A tryptophan in a surface loop was the most distinctive residue of this site, with two phenylalanines and a tyrosine nearby and charged residues around the edge. The target was a bacterial 3'-5' exonuclease, and the binder was a 63-residue minibinder with two helices. Nothing here was measured: all structures and binding effects were computational predictions.

Target sequence: MTTIVAGLDIESTGLDFRANHKIIEIAITRYELETQKHIDSLAMRFNPRRSIDPKAQAVHGICLEDLAAEPLLADHASSVASFLSSSDIWIAHNGEAFDIPFIRHELKSYGFSLPDVPLIDTVFSLWATEDGKRPRLEELAFSLGFVYDKAKAHSALYDTDLMMHCFFKAREKYGFYKLPFESA

Starting binder sequence: NRDEILERLAVLAGRLAREMRKSERLEDSSDPSEQAILANLRAQGAVDIAEYQRLVAEYQRAR

Structure prediction before any mutation:
């Protein structure tokens, strides 16, 4: 029996999809839970056909000119939906509040609905910060002994891979992130 | 209410962080007494982590 876990991360033109912000980058990386073996990844950038909020650009460093030749998300929505729908568990950092609602909204606008796959949200790792607040991914990684490479920071694929290393290490060494169907 | 659960999470998180730091300091020791302390920390850690995960689930349900 193989449990498929999908780590995911997005970058966007801005935070609020209700204000017509769009996904500009997505990474989805799937692993076999039991072996921790990498299965496959989907990593793409998209032309949002709108401006990028300067605050969002300050975080991810992606400018609109870099996206001019990239495909539209509409043309790949089927692949994104399939990748997520064929997974047993989703893993995301702040995904409950940001990534998941954003992806659901955009995919629904192209005619694709996602199932209710259980989410492990790594932002609730309050043990990873000195002040007990929700960690940034860098703080989570540091608490678990990983190096955060600032030159690669805010690439969706890099951040997703780092998050998945954190997920597996915290599970194995300490027992965090217990899945809904796992016995105590 | 979510604010109350978050306060409980923060308290338990602080304890877990201290337990994790102590266990990291001891994990490479060959001293039998330090290994006994480590085993006790891991047992207490398992209890605390189970409660932590329960509180996270409660926090998410209280949306």
């Amino acid at each position: 029996m193989t449990t498929i876990v999908a780590g995911l991360d997005i970058e966007s033109t801005g935070l609020d999809f209700r204000a017509n912000h769009k996904i500009i980058e997505i990474a989805i990386t799937r692993y076999e839970l039991e072996t921790q073996k990498h299965i496959d990844s989907l990593a793409m950038r998209f032309n949002p056909r709108r401006s990028i909020d300067p605050k969002a650009q300050a975080v991810h460093g992606i400018c609109l000119e870099d996206l001019a030749a990239e495909p539209l998300l509409a043309d790949h929505a089927s692949s994104v939906a399939s990748f997520l729908s064929s997974s047993d568990i989703w893993i995301a950092h702040n995904g409950e509040a940001f990534d998941i609602p954003f992806i659901r909204h955009e995919l629904k606008s192209y005619g694709f609905s996602l199932p209710d796959v259980p989410l492990i949200d790594t932002v609730f790792s309050l043990w990873a910060t000195e002040d007990g607040k929700r960690p940034r991914l860098e703080e989570l990684a540091f608490s678990l002994g990983f190096v955060y490479d600032k030159a690669k920071a805010h690439s969706a694929l890099y951040d997703t891979d780092l998050m998945m290393h954190c997920f597996f290490k915290a599970r194995e060494k300490y027992g965090f992130y217990k899945l809904p169907f796992e016995s105590a | 209410n979510r604010d109350e659960i978050l306060e409980r999470l923060a308290v338990l998180a602080g304890r877990l962080a201290r337990e994790m730091r102590k266990s990291e300091r001891l994990e490479d020791s060959s001293d039998p007494s330090e290994q006994a302390i480590l085993a006790n920390l891991r047992a207490q850690g398992a209890v605390d982590i189970a409660e932590y995960q329960r509180l996270v689930a409660e926090y998410q349900r209280a949306r």

Each candidate was made from the best design so far and compared with it. Changes always refer to binder residues.

### Candidate 1: p.Leu6Ile

Where p.Leu6Ile was made, predicted affinity slipped. Leu6, in helix 1, had no steady target contact, and isoleucine only grazed the target's Arg134. The contacts did not explain the loss, though a beta-branched side chain may have suited the helix less well.

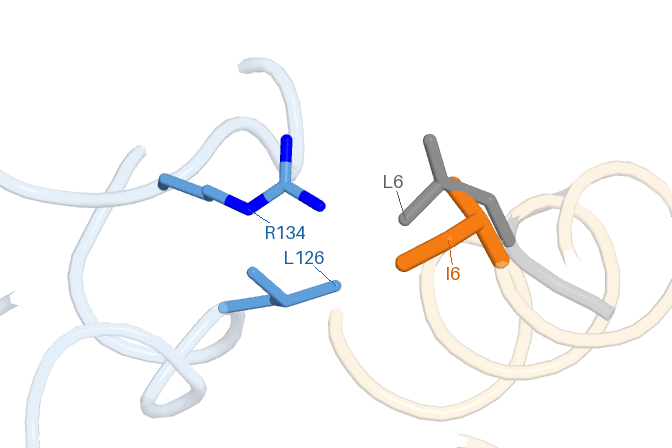
The p.Leu6Ile change, with the old side chain in gray, the new one in orange, and target residues Leu126 and Arg134 in blue. Throughout, dashed lines are the polar contacts of just the one model drawn; the text goes by what most predictions agree on, which may be fewer bonds.

### Candidate 2: p.Ala39Glu

Carrying p.Ala39Glu, the binder was essentially unchanged in predicted binding. Neither side chain at this helix 2 position made lasting contact with the target, so the added charge had no partner there. Alanine stayed.

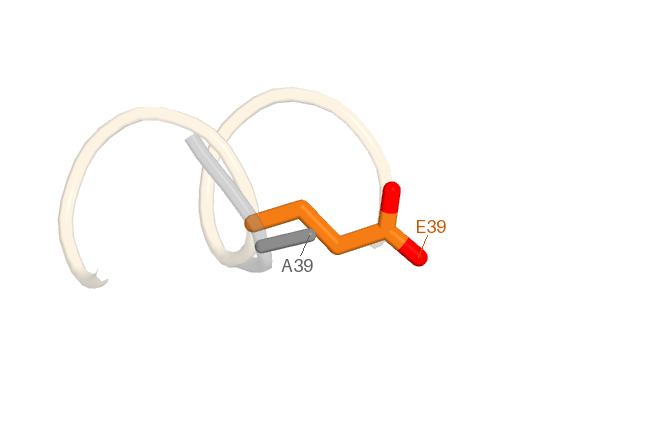
The p.Ala39Glu change, with no target residue near enough to draw.

### Candidate 3: p.Leu16Glu

In models of the complex, the p.Leu16Glu variant bound far less favorably than the best design so far. Leu16, in helix 1, had rested against the target's Phe176, whereas the variant could not be placed reliably. A carboxylate was probably a poor substitute for hydrocarbon beside that ring.

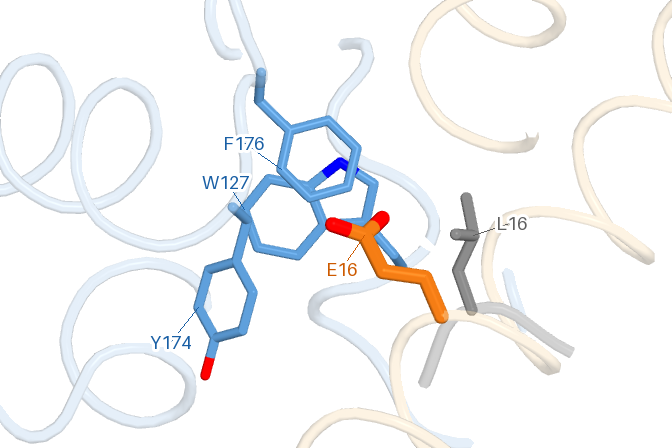
The p.Leu16Glu variant laid onto the earlier pose, beside target Trp127, Tyr174 and Phe176.

### Candidate 4: p.Ala13Pro

Relative to the best design so far, p.Ala13Pro made the predicted interaction much weaker. Ala13 had sat against the target's Leu126 and Trp127, and no dependable binding geometry emerged with proline. Lacking a backbone amide hydrogen, proline likely distorted helix 1 just where it met the target.

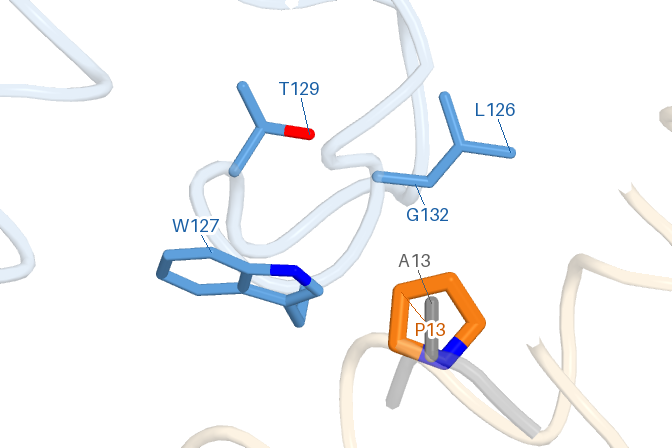
The p.Ala13Pro change near target Leu126, Trp127, Thr129 and Gly132.

### Candidate 5: p.Ala17Met

The prediction for p.Ala17Met was that it probably bound worse. Ala17, in helix 1, had only brushed the target's Trp127, and the methionine variant's placement was uncertain. A long, flexible chain may have cost more to immobilize than it returned in packing.

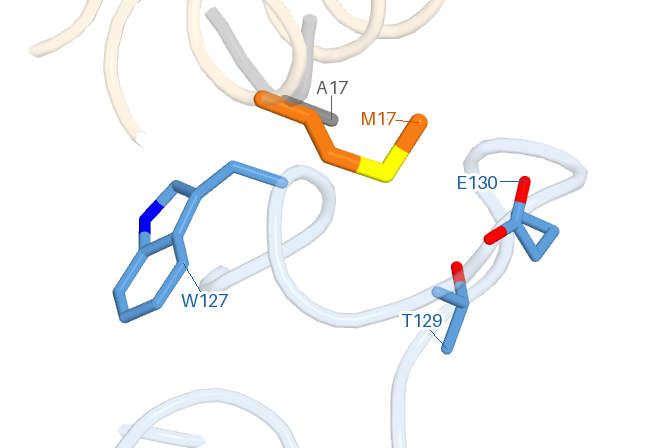
The p.Ala17Met change near target Trp127, Thr129 and Glu130.

### Candidate 6: p.Gln53Phe

For the p.Gln53Phe variant, computed affinity fell sharply. Gln53, in helix 2, had made glancing contact with the target's Phe176, Tyr177 and Lys178. With phenylalanine the model found no convincing arrangement, suggesting that a bulky nonpolar ring fitted poorly against this loop.

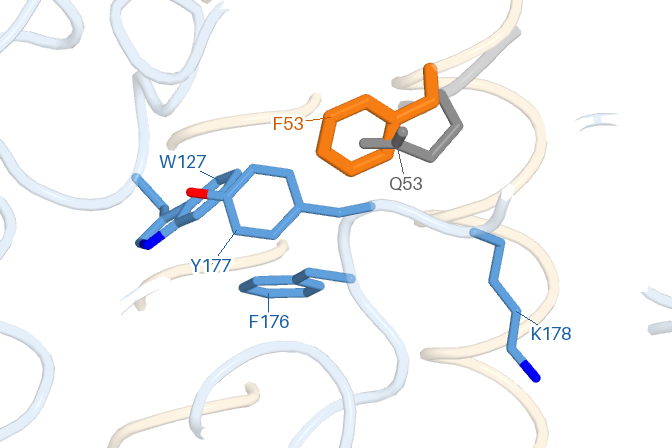
The p.Gln53Phe change near target Trp127, Phe176, Tyr177 and Lys178.

### Candidate 7: p.Tyr52Phe

Where p.Tyr52Phe was made, predicted affinity dropped steeply. Tyr52, in helix 2, had hydrogen-bonded to the backbone of the target's Phe124 and Leu126 while packing against Leu126 and Trp127. The variant gave no trustworthy complex. Since phenylalanine lacks only the hydroxyl, those hydrogen bonds probably anchored the ring.

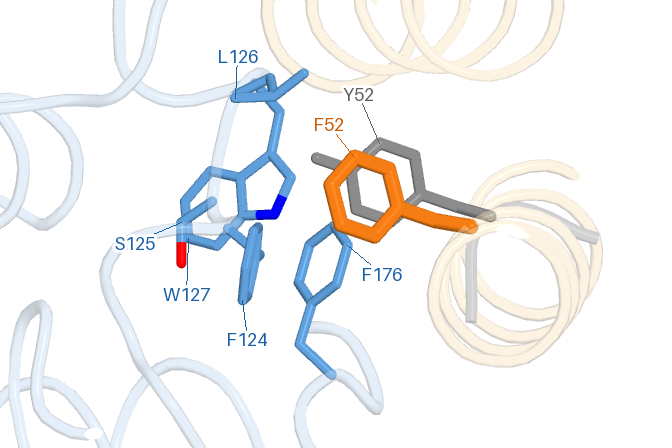
The p.Tyr52Phe variant laid onto the earlier pose, beside target Phe124 through Trp127 and Phe176.

### Candidate 8: p.Met20Asp

Carrying p.Met20Asp, the binder was severely impaired in predicted binding. Met20, in helix 1, had nestled among the target's Trp127, Tyr174 and Phe176, and the variant's position was unresolved. Short, charged aspartate would likely have had to shed water without replacing that packing. The starting design remained the best design so far.

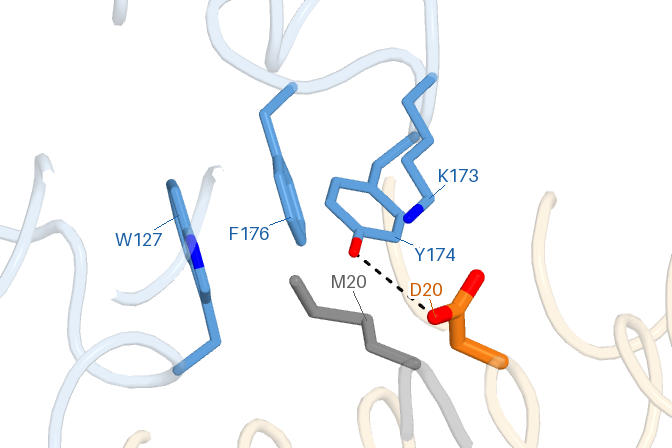
The p.Met20Asp change near target Trp127, Lys173, Tyr174 and Phe176.

### Candidate 9: p.Ala17Phe

In models of the complex, the p.Ala17Phe variant bound far more favorably than the best design so far. Alanine had scarcely reached the target's Trp127, but phenylalanine lay along Trp127, Ala128, Thr129 and Glu130. Elsewhere, binder Arg21 gained a hydrogen bond to the backbone of target Ser143, while binder Val56 lost contact with target Phe124.

Given methionine's result, added bulk alone seemed insufficient; a flat, rigid ring probably matched the loop better. Phe17 was carried forward.

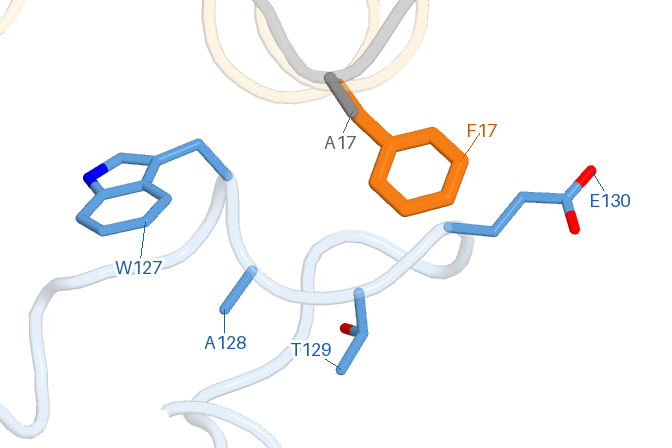
The p.Ala17Phe change near target Trp127, Ala128, Thr129 and Glu130.

### Candidate 10: p.Leu6Glu

Relative to the best design so far, p.Leu6Glu made the predicted interaction neither stronger nor weaker. Leucine had lacked a steady partner, whereas glutamate formed a salt bridge with the target's Arg134. Binder Arg2 also paired with target Glu96. Exposed ion pairs compete with water, which may explain why they added so little. Leu6 stayed.

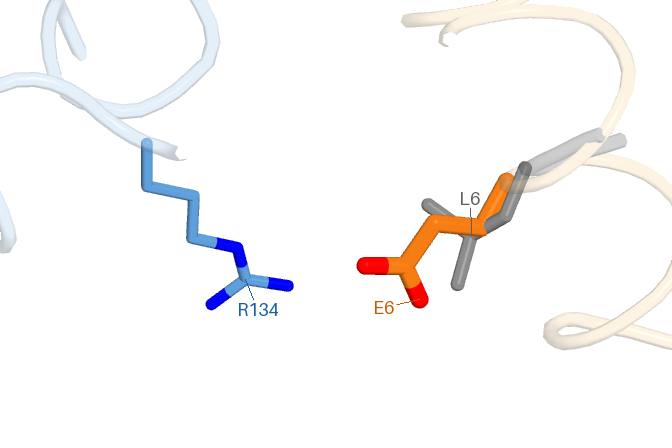
The p.Leu6Glu change near target Arg134.

### Candidate 11: p.Met20Ile

The prediction for p.Met20Ile was that it was probably neutral. Isoleucine kept methionine's contacts with the target's Tyr174 and Phe176 but lost Trp127, while binder Val56 regained target Phe124. Another aliphatic side chain apparently served about as well among these rings, and Met20 was retained.

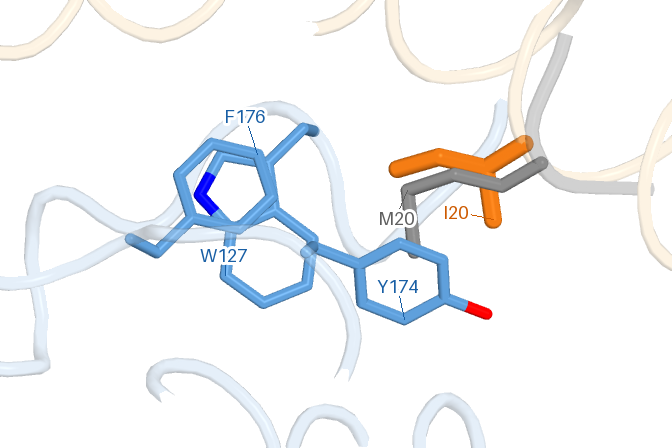
The p.Met20Ile change near target Trp127, Tyr174 and Phe176.

### Candidate 12: p.Glu27Asp

For the p.Glu27Asp variant, computed affinity fell. Both acids at this helix 1 position formed a salt bridge with the target's Lys173, so the contacts alone did not explain it. Aspartate, one methylene shorter, may have reached the lysine with poorer geometry.

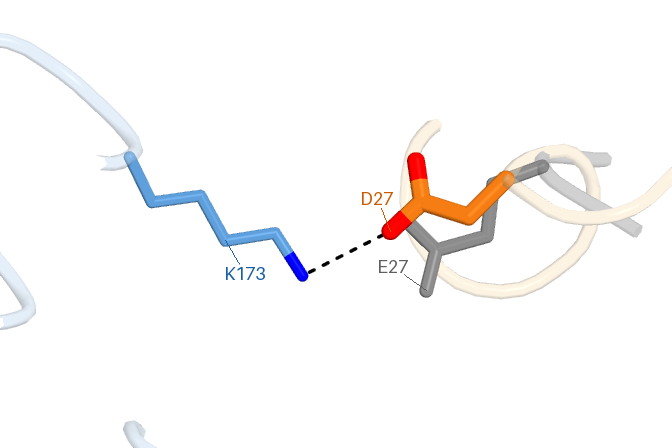
The p.Glu27Asp change near target Lys173.

### Candidate 13: p.Phe17Lys + p.Met20Phe

Where p.Phe17Lys + p.Met20Phe was introduced, predicted affinity plunged. Lys17 still touched the target's Trp127 and hydrogen-bonded to the backbone of Thr129 and Glu130, but lacked the ring's broad packing. Phe20 kept target Tyr174 while losing Trp127 and Phe176.

The surroundings shifted too. Binder Glu24 replaced Glu27 as the partner of target Lys173, binder Ala13 gained packing against target Trp127, and binder Gln53 bonded to the backbone of target Tyr177. Binder Arg21 and Ile49 lost target Ser143 and Tyr174, respectively. New polar contacts apparently could not replace the lost packing, though neither change could be blamed separately. Neither was kept.

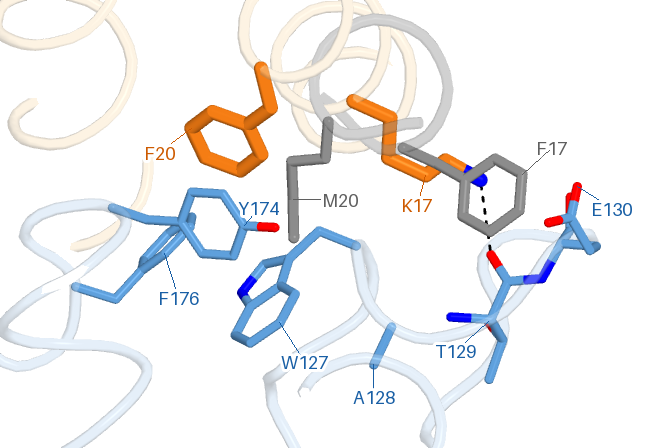
The p.Phe17Lys + p.Met20Phe changes near target Trp127 through Glu130, Tyr174 and Phe176.

### Candidate 14: p.Gln53Asn

Carrying p.Gln53Asn, the binder was improved in predicted binding. In the best design so far, glutamine had leaned on the target's Phe176. Asparagine instead hydrogen-bonded to the backbone of target Gly175 and packed against Lys178. Binder Ile49 also reached Gly175, and binder Arg2 gained a salt bridge with target Glu96. A compact amide seemed to fit this loop better than glutamine or phenylalanine had. Asn53 was carried forward alongside Phe17.

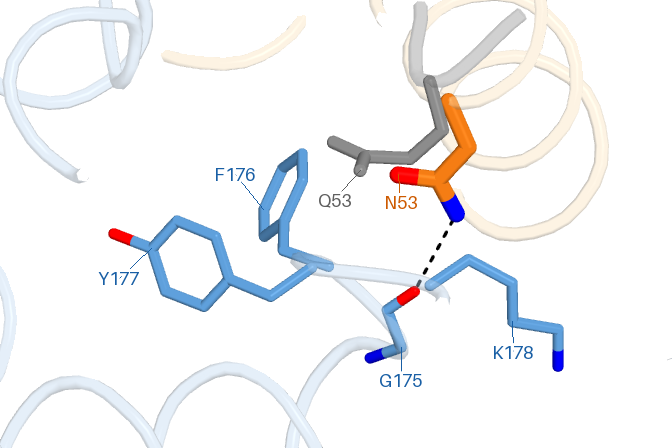
The p.Gln53Asn change near target Gly175, Phe176, Tyr177 and Lys178.

### Candidate 15: p.Met20Ile

In models of the complex, the p.Met20Ile variant, now with Asn53 present, bound about as favorably as the best design so far. This time isoleucine touched the target's Trp127, Tyr174 and Phe176, just as methionine did. That reinforced the idea that either suited this position, and Met20 again stayed.

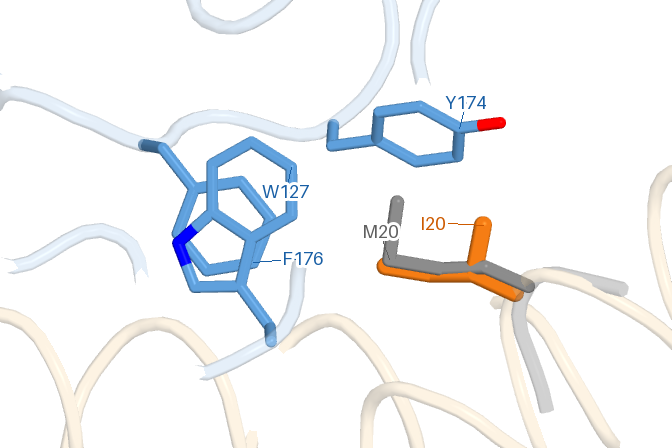
The p.Met20Ile change beside target Trp127, Tyr174 and Phe176.

### Candidate 16: p.Ala13Gly + p.Gly14Arg

Relative to the best design so far, p.Ala13Gly + p.Gly14Arg made the predicted interaction stronger. In helix 1, Gly13 only skimmed the target's Leu126 and Trp127, where alanine had packed. Gly14 had lacked a steady contact, but Arg14 lay against target Asp131 and hydrogen-bonded to its backbone. Binder Leu16 gained target Trp127, while binder Ile49 lost target Gly175.

Arginine's reach may have helped, or glycine may have let the helix settle differently. Neither change was tried alone, and both were kept.

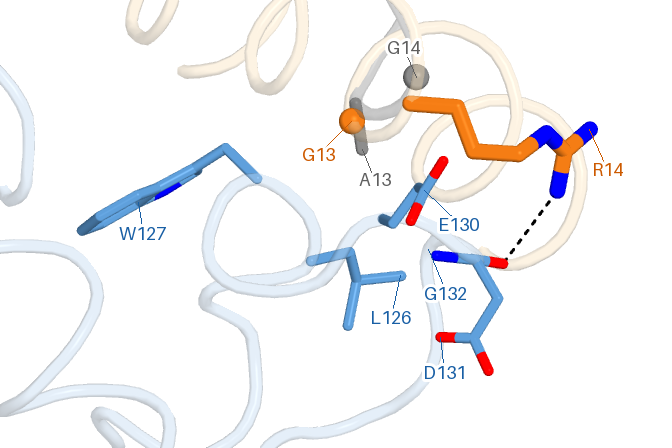
The p.Ala13Gly + p.Gly14Arg changes near target Leu126, Trp127, Glu130, Asp131 and Gly132.

### The final design

The best design overall was candidate 16, carrying p.Ala13Gly + p.Gly14Arg + p.Ala17Phe + p.Gln53Asn. It was predicted to bind far better than the starting design, with a confidently modelled interface.

Final binder sequence: NRDEILERLAVLGRRLFREMRKSERLEDSSDPSEQAILANLRAQGAVDIAEYNRLVAEYQRAR

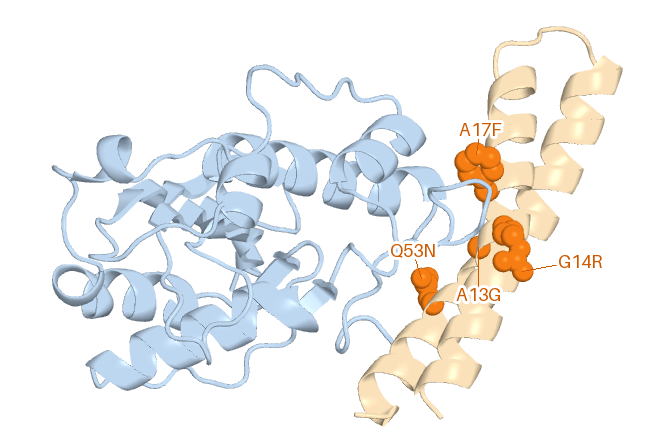
The whole final complex, with the target in pale blue, the binder in pale orange, and side chains that differ from the start as orange spheres.

### What this target wanted

The predictions favored a nonpolar core against the target's Trp127, Tyr174 and Phe176. On the binder, that meant leucine at 16, a phenylalanine ring at 17, and methionine or isoleucine at 20, with Ile49 contributing packing that was never tested. They also favored polar groups that reached the target's loop backbone: the hydroxyl of binder Tyr52, the short amide of Asn53, and Arg14 in combination with Gly13. At binder position 27, glutamate was preferred over aspartate opposite target Lys173.

They argued against acids at binder positions 16 and 20, proline at 13, methionine at 17, isoleucine at 6, phenylalanine at 52 or 53, and Lys17 together with Phe20. Glutamate at 6 or 39 brought no predicted gain, even where it added a salt bridge.